# Shaping a nanobody against ApaG, substitution by substitution

The target was the protein ApaG from Oceanospirillales. Its binding site lay mostly on β-strands, with a hydrophobic stretch and exposed backbone beside a cluster of glutamates.

Target sequence: MTDTCPHPVKIDVVTEYLPHESEPNESEFVFRYTITITNESNQTIKLLSRHWIITDGENQVEHIQGDGVVGQQPSIAPGTSYTYSSGCILPTPVGSMYGSYQMQAKDGQLFNAPITPFTLAVPNIVH

Starting nanobody: EVQLVESGGGLVQAGGSLRLSCVASGITSGFQYAAWYRQPPGNERDWVATIRIKSTEYADSVKGRFTVSRDNAKNTLYLQMNSLEPEDTATYYCWDFLDQIWGQGTLVTVSS

Predicted starting complex, target first:
């Protein structure tokens, strides 16, 4: 299925456990995630909203939905990228996230850019 | 656009109380990891209190006098400030970890 994506967007994720922000004795594990969104289309796109699905190590699921990211609704020019960092706090030392961004192309068309699942894990716990 | 808006500041006599509120304007997930900071006039921003999923933590200078809390249904973070002292005079800011954003601040002035 090549050539059927009218709005190609590449999403890259890097995660980091933040031990100094965490309280493991209280089951509070803090992670940073850094997202790079690359607009591979020939139109400017605008990020309108995000939807995260977060699953912890006890299979409890949380949905987070809201306008923009980090207080912004960035417009991303063709062939350029937008990078931001945000965070997540889990009650378990491992979990996962996936979701989507709702985007708007310059022609006004709305579309979703999917975010494939990624793992949040305290180092040396996940075997 | 998502913003954090603090309110509840003002002029209060020493020994008095104030409750600060921080409300997200727009749709957010709540304050699962959030904090209050304050900036005294002419000084750097100092940490005051942190709230996480199950725990809270306070700067030594405010322990026993200040309480941080949240109401997830109202998407609001609170700071209850009791037994206020002149050194508590500052602009108070909320911070939300999930969105990595600061509020604009609310001024608290404690007169002797």

All structures and binding effects here were predicted by computer, and none was measured at the bench. Each chain is numbered sequentially, without an antibody numbering scheme. ApaG residues are marked "target", and all others belong to the nanobody. Every step was made on the best design so far and compared with it, and only improvements were carried forward.

## Step 1: I53→A

I53→A in CDR2 reduced predicted binding. The isoleucine had rested against target I89 while its backbone hydrogen-bonded to target E28. With alanine, no reliable binding pose emerged. Alanine offers the same backbone groups, so lost hydrophobic packing was the likelier cause.

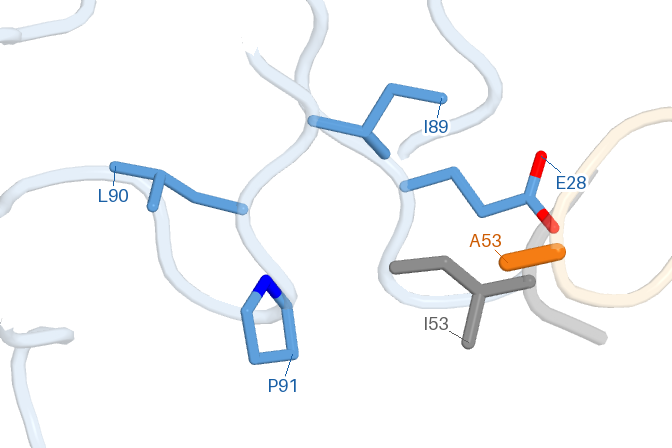
I53→A, with the old side chain in gray, the new one in orange, and target E28, I89, L90 and P91 in blue. Dashes in these pictures mark polar contacts in a single prediction; a bond that most other predictions lack is treated as absent in the text.

## Step 2: Y33→E

Predicted binding was reduced by Y33→E in CDR1. Tyrosine had lain against target E21 and V30, hydrogen-bonding to the former. The variant could not be placed with confidence, plausibly because it traded that ring for a negative charge beside an acidic residue.

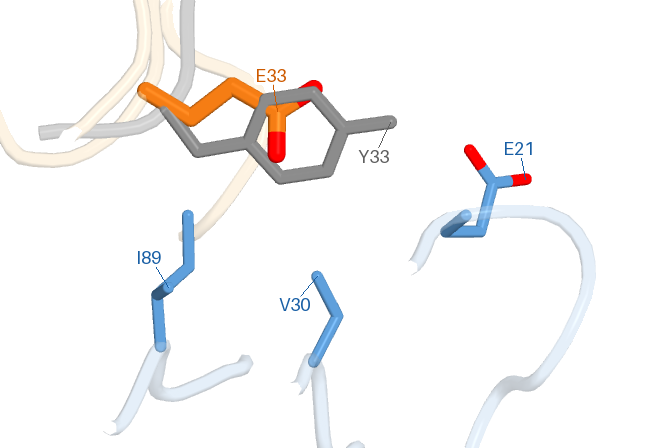
Y33→E beside target E21, V30 and I89.

## Step 3: T28→H + R52→T + S55→H

T28→H + R52→T + S55→H sharply reduced predicted binding, leaving no dependable pose. T28 in CDR1 had only grazed target Q65. In CDR2, R52 had hydrogen-bonded to the backbone of target E21 and leaned on target E28 and I89, while S55 held target E28 through both backbone and hydroxyl. CDR2 had more to lose, although the three effects could not be separated.

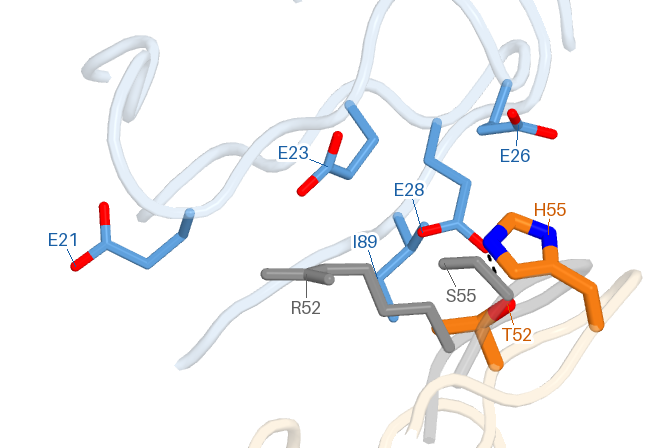
R52→T and S55→H with target E21, E23, E26, E28 and I89.

## Step 4: T28→S + Y33→S + K54→G

With T28→S + Y33→S + K54→G, predicted binding was greatly reduced and the pose became uncertain. Serine was probably too short to replace tyrosine against target E21 and V30. K54 had bonded to target E28 through its backbone, which glycine could also do, but added flexibility may have loosened CDR2.

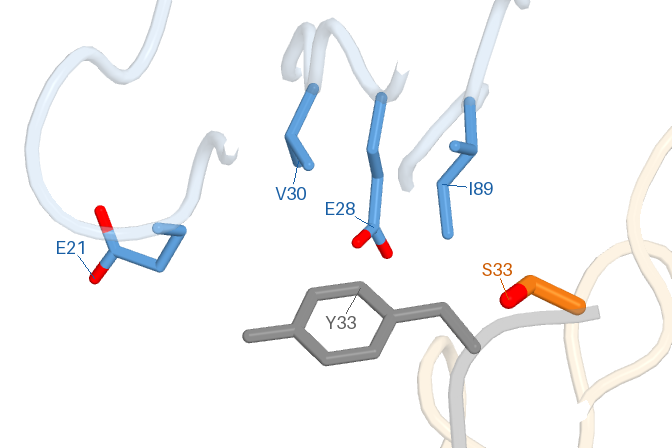
Y33→S near target E21, E28, V30 and I89.

## Step 5: F97→E

The CDR3 substitution F97→E reduced predicted binding. Phenylalanine had covered target L18, V30, G87 and C88, and the variant found no convincing placement. Burying a carboxylate on this largely nonpolar patch would strip it of water for little return.

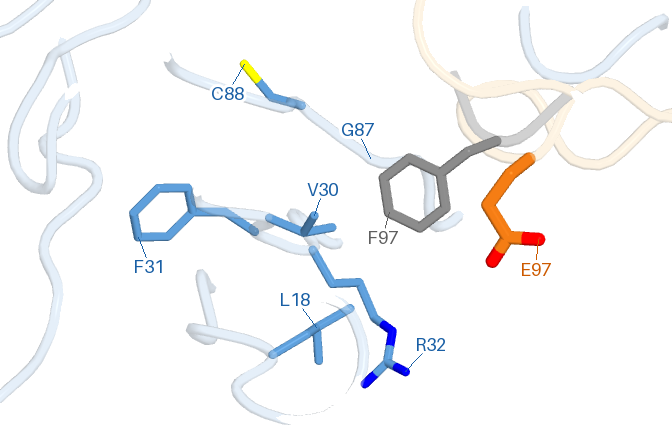
F97→E among target L18, V30, G87 and C88.

## Step 6: S29→K + F97→W + D99→S

A large reduction in predicted binding followed S29→K + F97→W + D99→S. S29 had touched target I64, and D99 had formed a salt bridge with target R50, which serine cannot make. Tryptophan may also have crowded the patch under position 97, but without a trustworthy pose the cause stayed open.

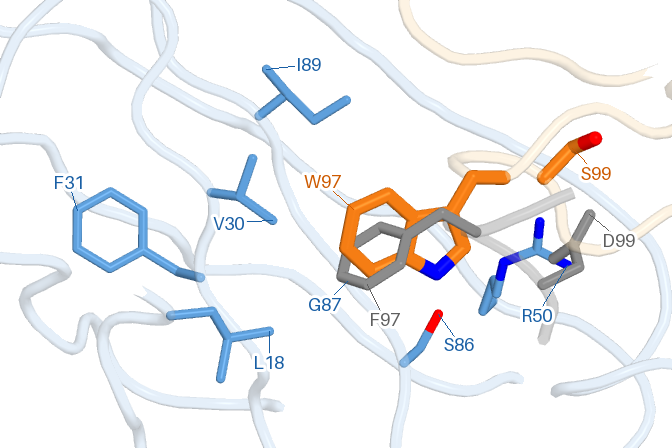
F97→W and D99→S with target L18, V30, R50 and G87.

## Step 7: Y33→R + S55→R + L98→N

Y33→R + S55→R + L98→N strongly reduced predicted binding, and no clear pose remained. The arginines replaced side chains that had hydrogen-bonded to target E21 and E28, so complementary charge may not have made up for poorer fit. L98 had bonded to target S86 only through its backbone.

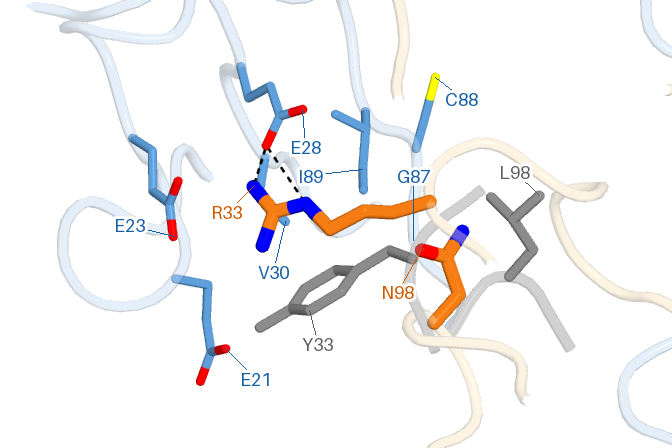
Y33→R and L98→N near target E21, E28, V30 and C88.

## Step 8: I27→T + R52→L + I101→L

Predicted binding was much reduced after I27→T + R52→L + I101→L, with no credible pose. I27 had sat against target G66, and I101 against target V70. Leucine could not reproduce the hydrogen bond from R52 to the backbone of target E21, one possible cost among the three changes.

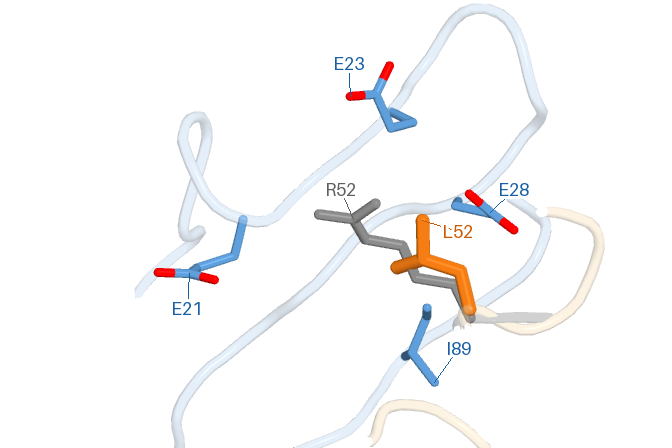
R52→L laid onto the earlier design's pose, with target E21, E23, E28 and I89.

## Step 9: L98→S

L98→S in CDR3 improved predicted binding and was carried forward. Serine kept the backbone hydrogen bond to target S86, and over in CDR2, I53 gained packing against target L90 and P91. The leucine side chain had made no steady contact, so trimming it may have let the nanobody settle more closely.

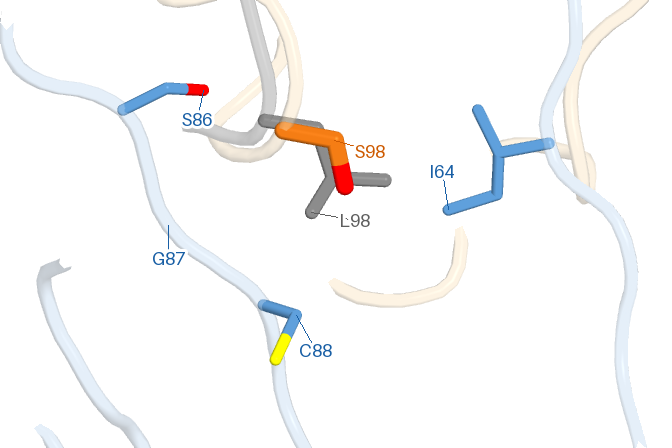
L98→S beside target I64, S86, G87 and C88.

## Step 10: I27→R + F97→L + D99→S

Together, I27→R + F97→L + D99→S greatly reduced predicted binding and left the pose unresolved. I27 had been resting on target Q65, F97 on the patch around target V30, and D99 had paired with target R50. As in step 6, losing that salt bridge was a plausible but unisolated cause.

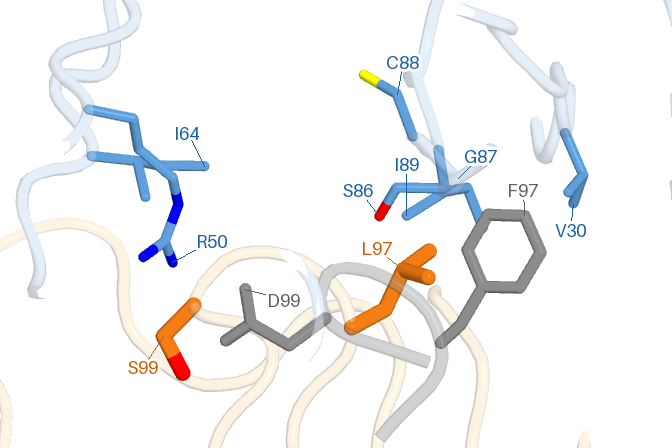
F97→L and D99→S with target V30, R50, G87 and C88.

## Step 11: K54→R + F97→L + Q100→N

Predicted binding improved with K54→R + F97→L + Q100→N, and all three were kept. R54 retained the backbone bond to target E28 and added hydrogen bonds to the backbone of target E26 and S27. L97 gave up target L18 and V30 but stayed against target G87 and C88, its backbone now bonding to target S86 and G87. N100 exchanged packing on target V70 for target S86 and hydrogen-bonded to the backbone of target S85.

These bonds apparently outweighed losing the Y33 hydrogen bond to target E21 and the I53 contact with target L90. Leucine was evidently acceptable at 97 here, which shifted suspicion for step 10 toward its other substitutions.

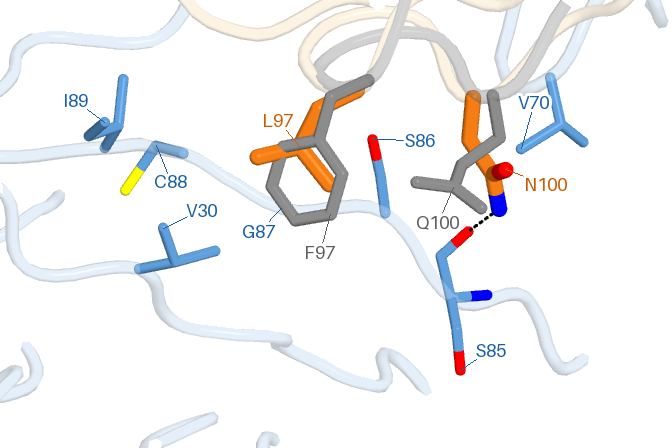
F97→L and Q100→N with target V70, S85, S86, G87 and C88.

## Step 12: R52→N + R54→H + S98→T

R52→N + R54→H + S98→T reduced predicted binding severely, and the complex could not be modelled reliably. Both arginines had reached target backbone, at E21 and at E26 and S27, and shorter side chains probably could not. Threonine also added a branch beside the backbone bond to target S86.

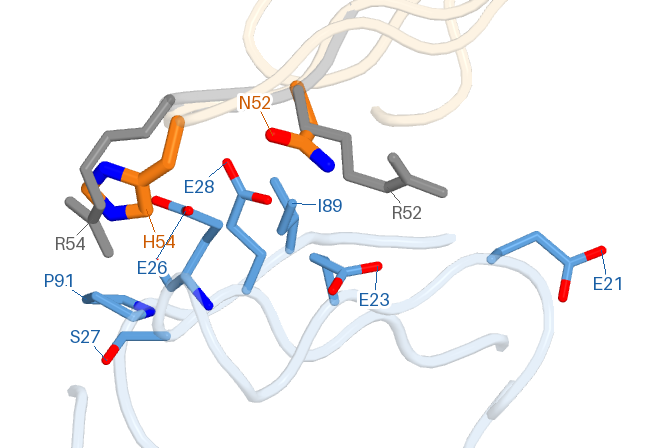
R52→N and R54→H overlaid on the earlier pose, near target E21, E26, S27 and E28.

## Step 13: L97→R

On its own, L97→R greatly reduced predicted binding. Leucine had fitted against target G87 and C88 while bonding through its backbone to that strand. Arginine gave no settled pose, suggesting, with step 5, that this spot disfavored charge of either sign.

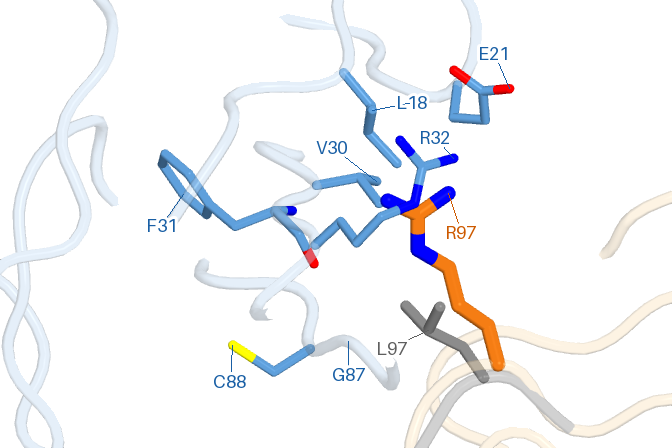
L97→R placed on the earlier pose, among target L18, V30, G87 and C88.

## Step 14: I101→L

Predicted binding was essentially unchanged by I101→L, so isoleucine stayed. Packing moved from target V70 to neighboring G71, apparently an even exchange between similar hydrophobic side chains at the end of CDR3.

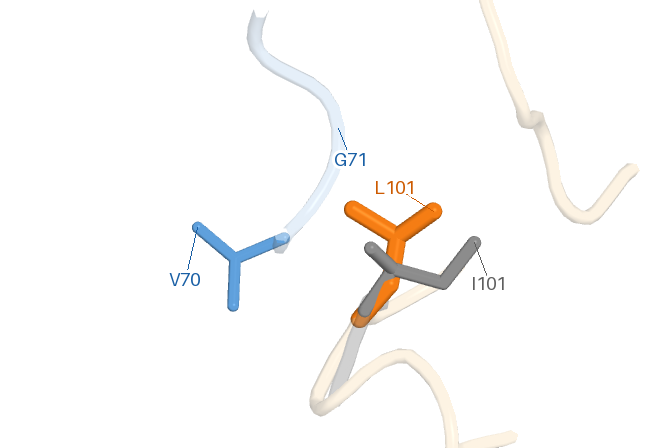
I101→L beside target V70 and G71.

## Step 15: S29→N + L97→Y + S98→L

S29→N + L97→Y + S98→L left predicted binding sharply reduced and the pose in doubt. The set altered the residue touching target I64, put a larger, hydroxyl-bearing ring by target G87 and C88, and reversed the helpful substitution of step 9. Any of these could have contributed.

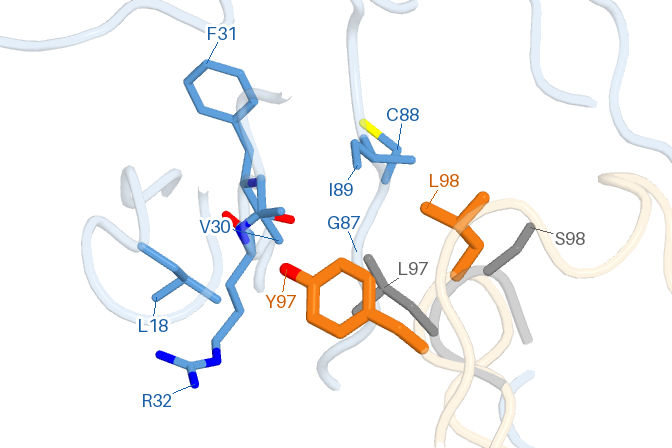
L97→Y and S98→L superimposed on the earlier pose, with target V30, G87, C88 and I89.

## Step 16: G26→R + S29→F + Y33→M

The CDR1 set G26→R + S29→F + Y33→M improved predicted binding and became the best design so far. Where glycine had made no steady contact, R26 brushed target R50, Q65 and G66. F29 only skimmed target H63, whereas serine had rested on target I64.

M33 kept the packing that tyrosine by then made on target V30 and I89 but left target E21, and L97 gained contact with target I89. Flexible methionine may have allowed a snugger hydrophobic fit, though these modest changes did not clearly explain the gain.

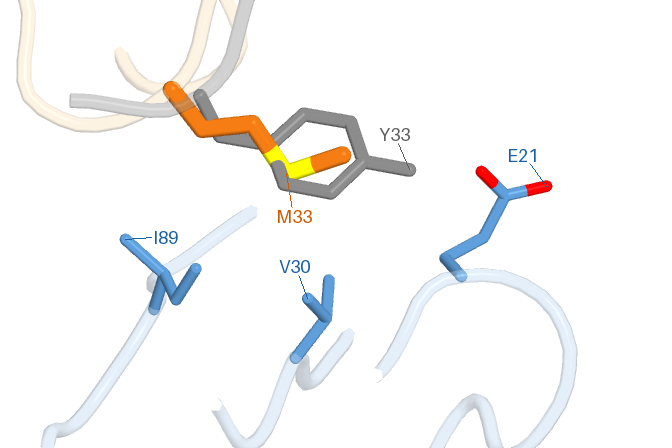
Y33→M with target E21, V30 and I89.

## Step 17: S55→R

Predicted binding was greatly reduced by S55→R. Arginine lay against target E23, E26 and E28, and both it and R52 formed salt bridges with target E28. T28 also gained a backbone bond to target Q65, and Q32 reached target I89.

However, the serine's hydrogen bonds to target E28 disappeared, as did those from the backbones of I53 and R54, and R52 left target E23. The inference was that a loop cradling this carboxylate in hydrogen bonds was worth more than the new charge pairs.

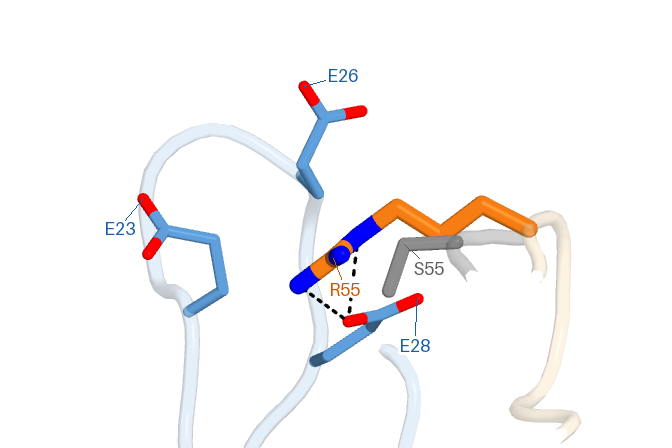
S55→R beside target E23, E26 and E28.

## Step 18: F29→S + I53→V + I101→E

F29→S + I53→V + I101→E strongly reduced predicted binding and shifted the pose. Position 29 remained a glancing contact. V53 kept its backbone bond to target E28 and its packing on target I89, but no longer pressed against target E28, L90 or P91. E101 lost hold of target V70.

M33 moved from target I89 to target E21, and L97 lost both target I89 and its bond to target S86. Thinner hydrophobic contact in two loops probably unsettled the interface.

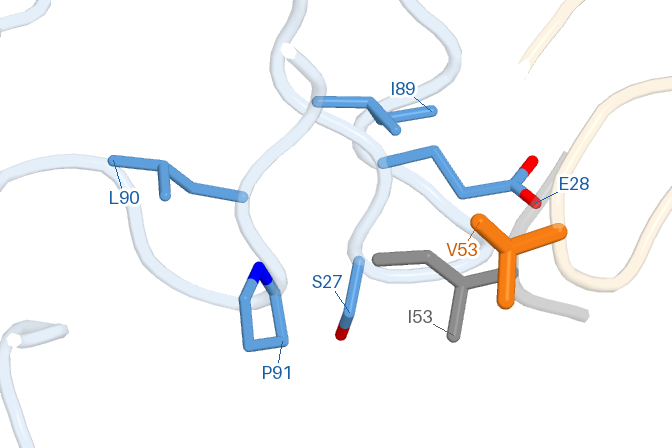
I53→V with target S27, E28, I89, L90 and P91.

## The final design

The best design overall came from step 16 and carried G26→R + S29→F + Y33→M + K54→R + F97→L + L98→S + Q100→N. Its predicted binding was greatly improved over the start, and its interface was modelled with confidence.

Final nanobody: EVQLVESGGGLVQAGGSLRLSCVASRITFGFQMAAWYRQPPGNERDWVATIRIRSTEYADSVKGRFTVSRDNAKNTLYLQMNSLEPEDTATYYCWDLSDNIWGQGTLVTVSS

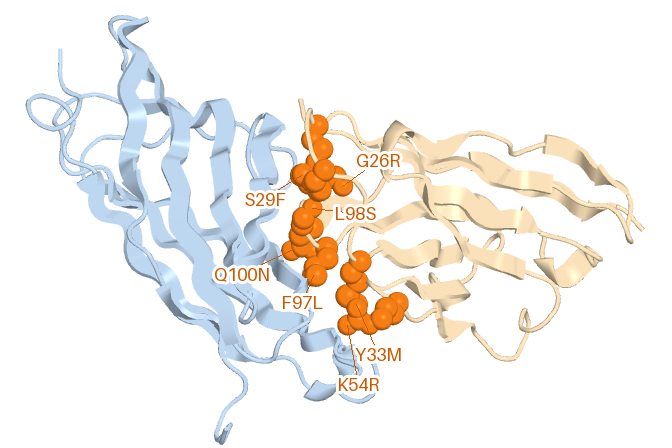
The final complex, with the target in pale blue, the nanobody in pale orange, and side chains that differ from the start as orange spheres.

## What ApaG wanted from a binder

The predictions favored a CDR2 that held target E28 through the backbone of positions 53 to 55 and a small serine at 55. Isoleucine at 53 supplied the bulk to cover target I89, L90 and P91. Arginines at 52 and 54 reached target backbone, although neither position was tested alone.

Around target V30 and the strand from target S85 to I89, they favored uncharged packing residues, methionine or tyrosine at 33 and leucine or phenylalanine at 97, with serine preferred to leucine at 98. N100 bonded to that strand, D99 paired with target R50, and either isoleucine or leucine served at 101.

The clearest things to avoid for predicted binding were glutamate at 33, alanine at 53, either charge at 97, and arginine at 55, even with target glutamates close by.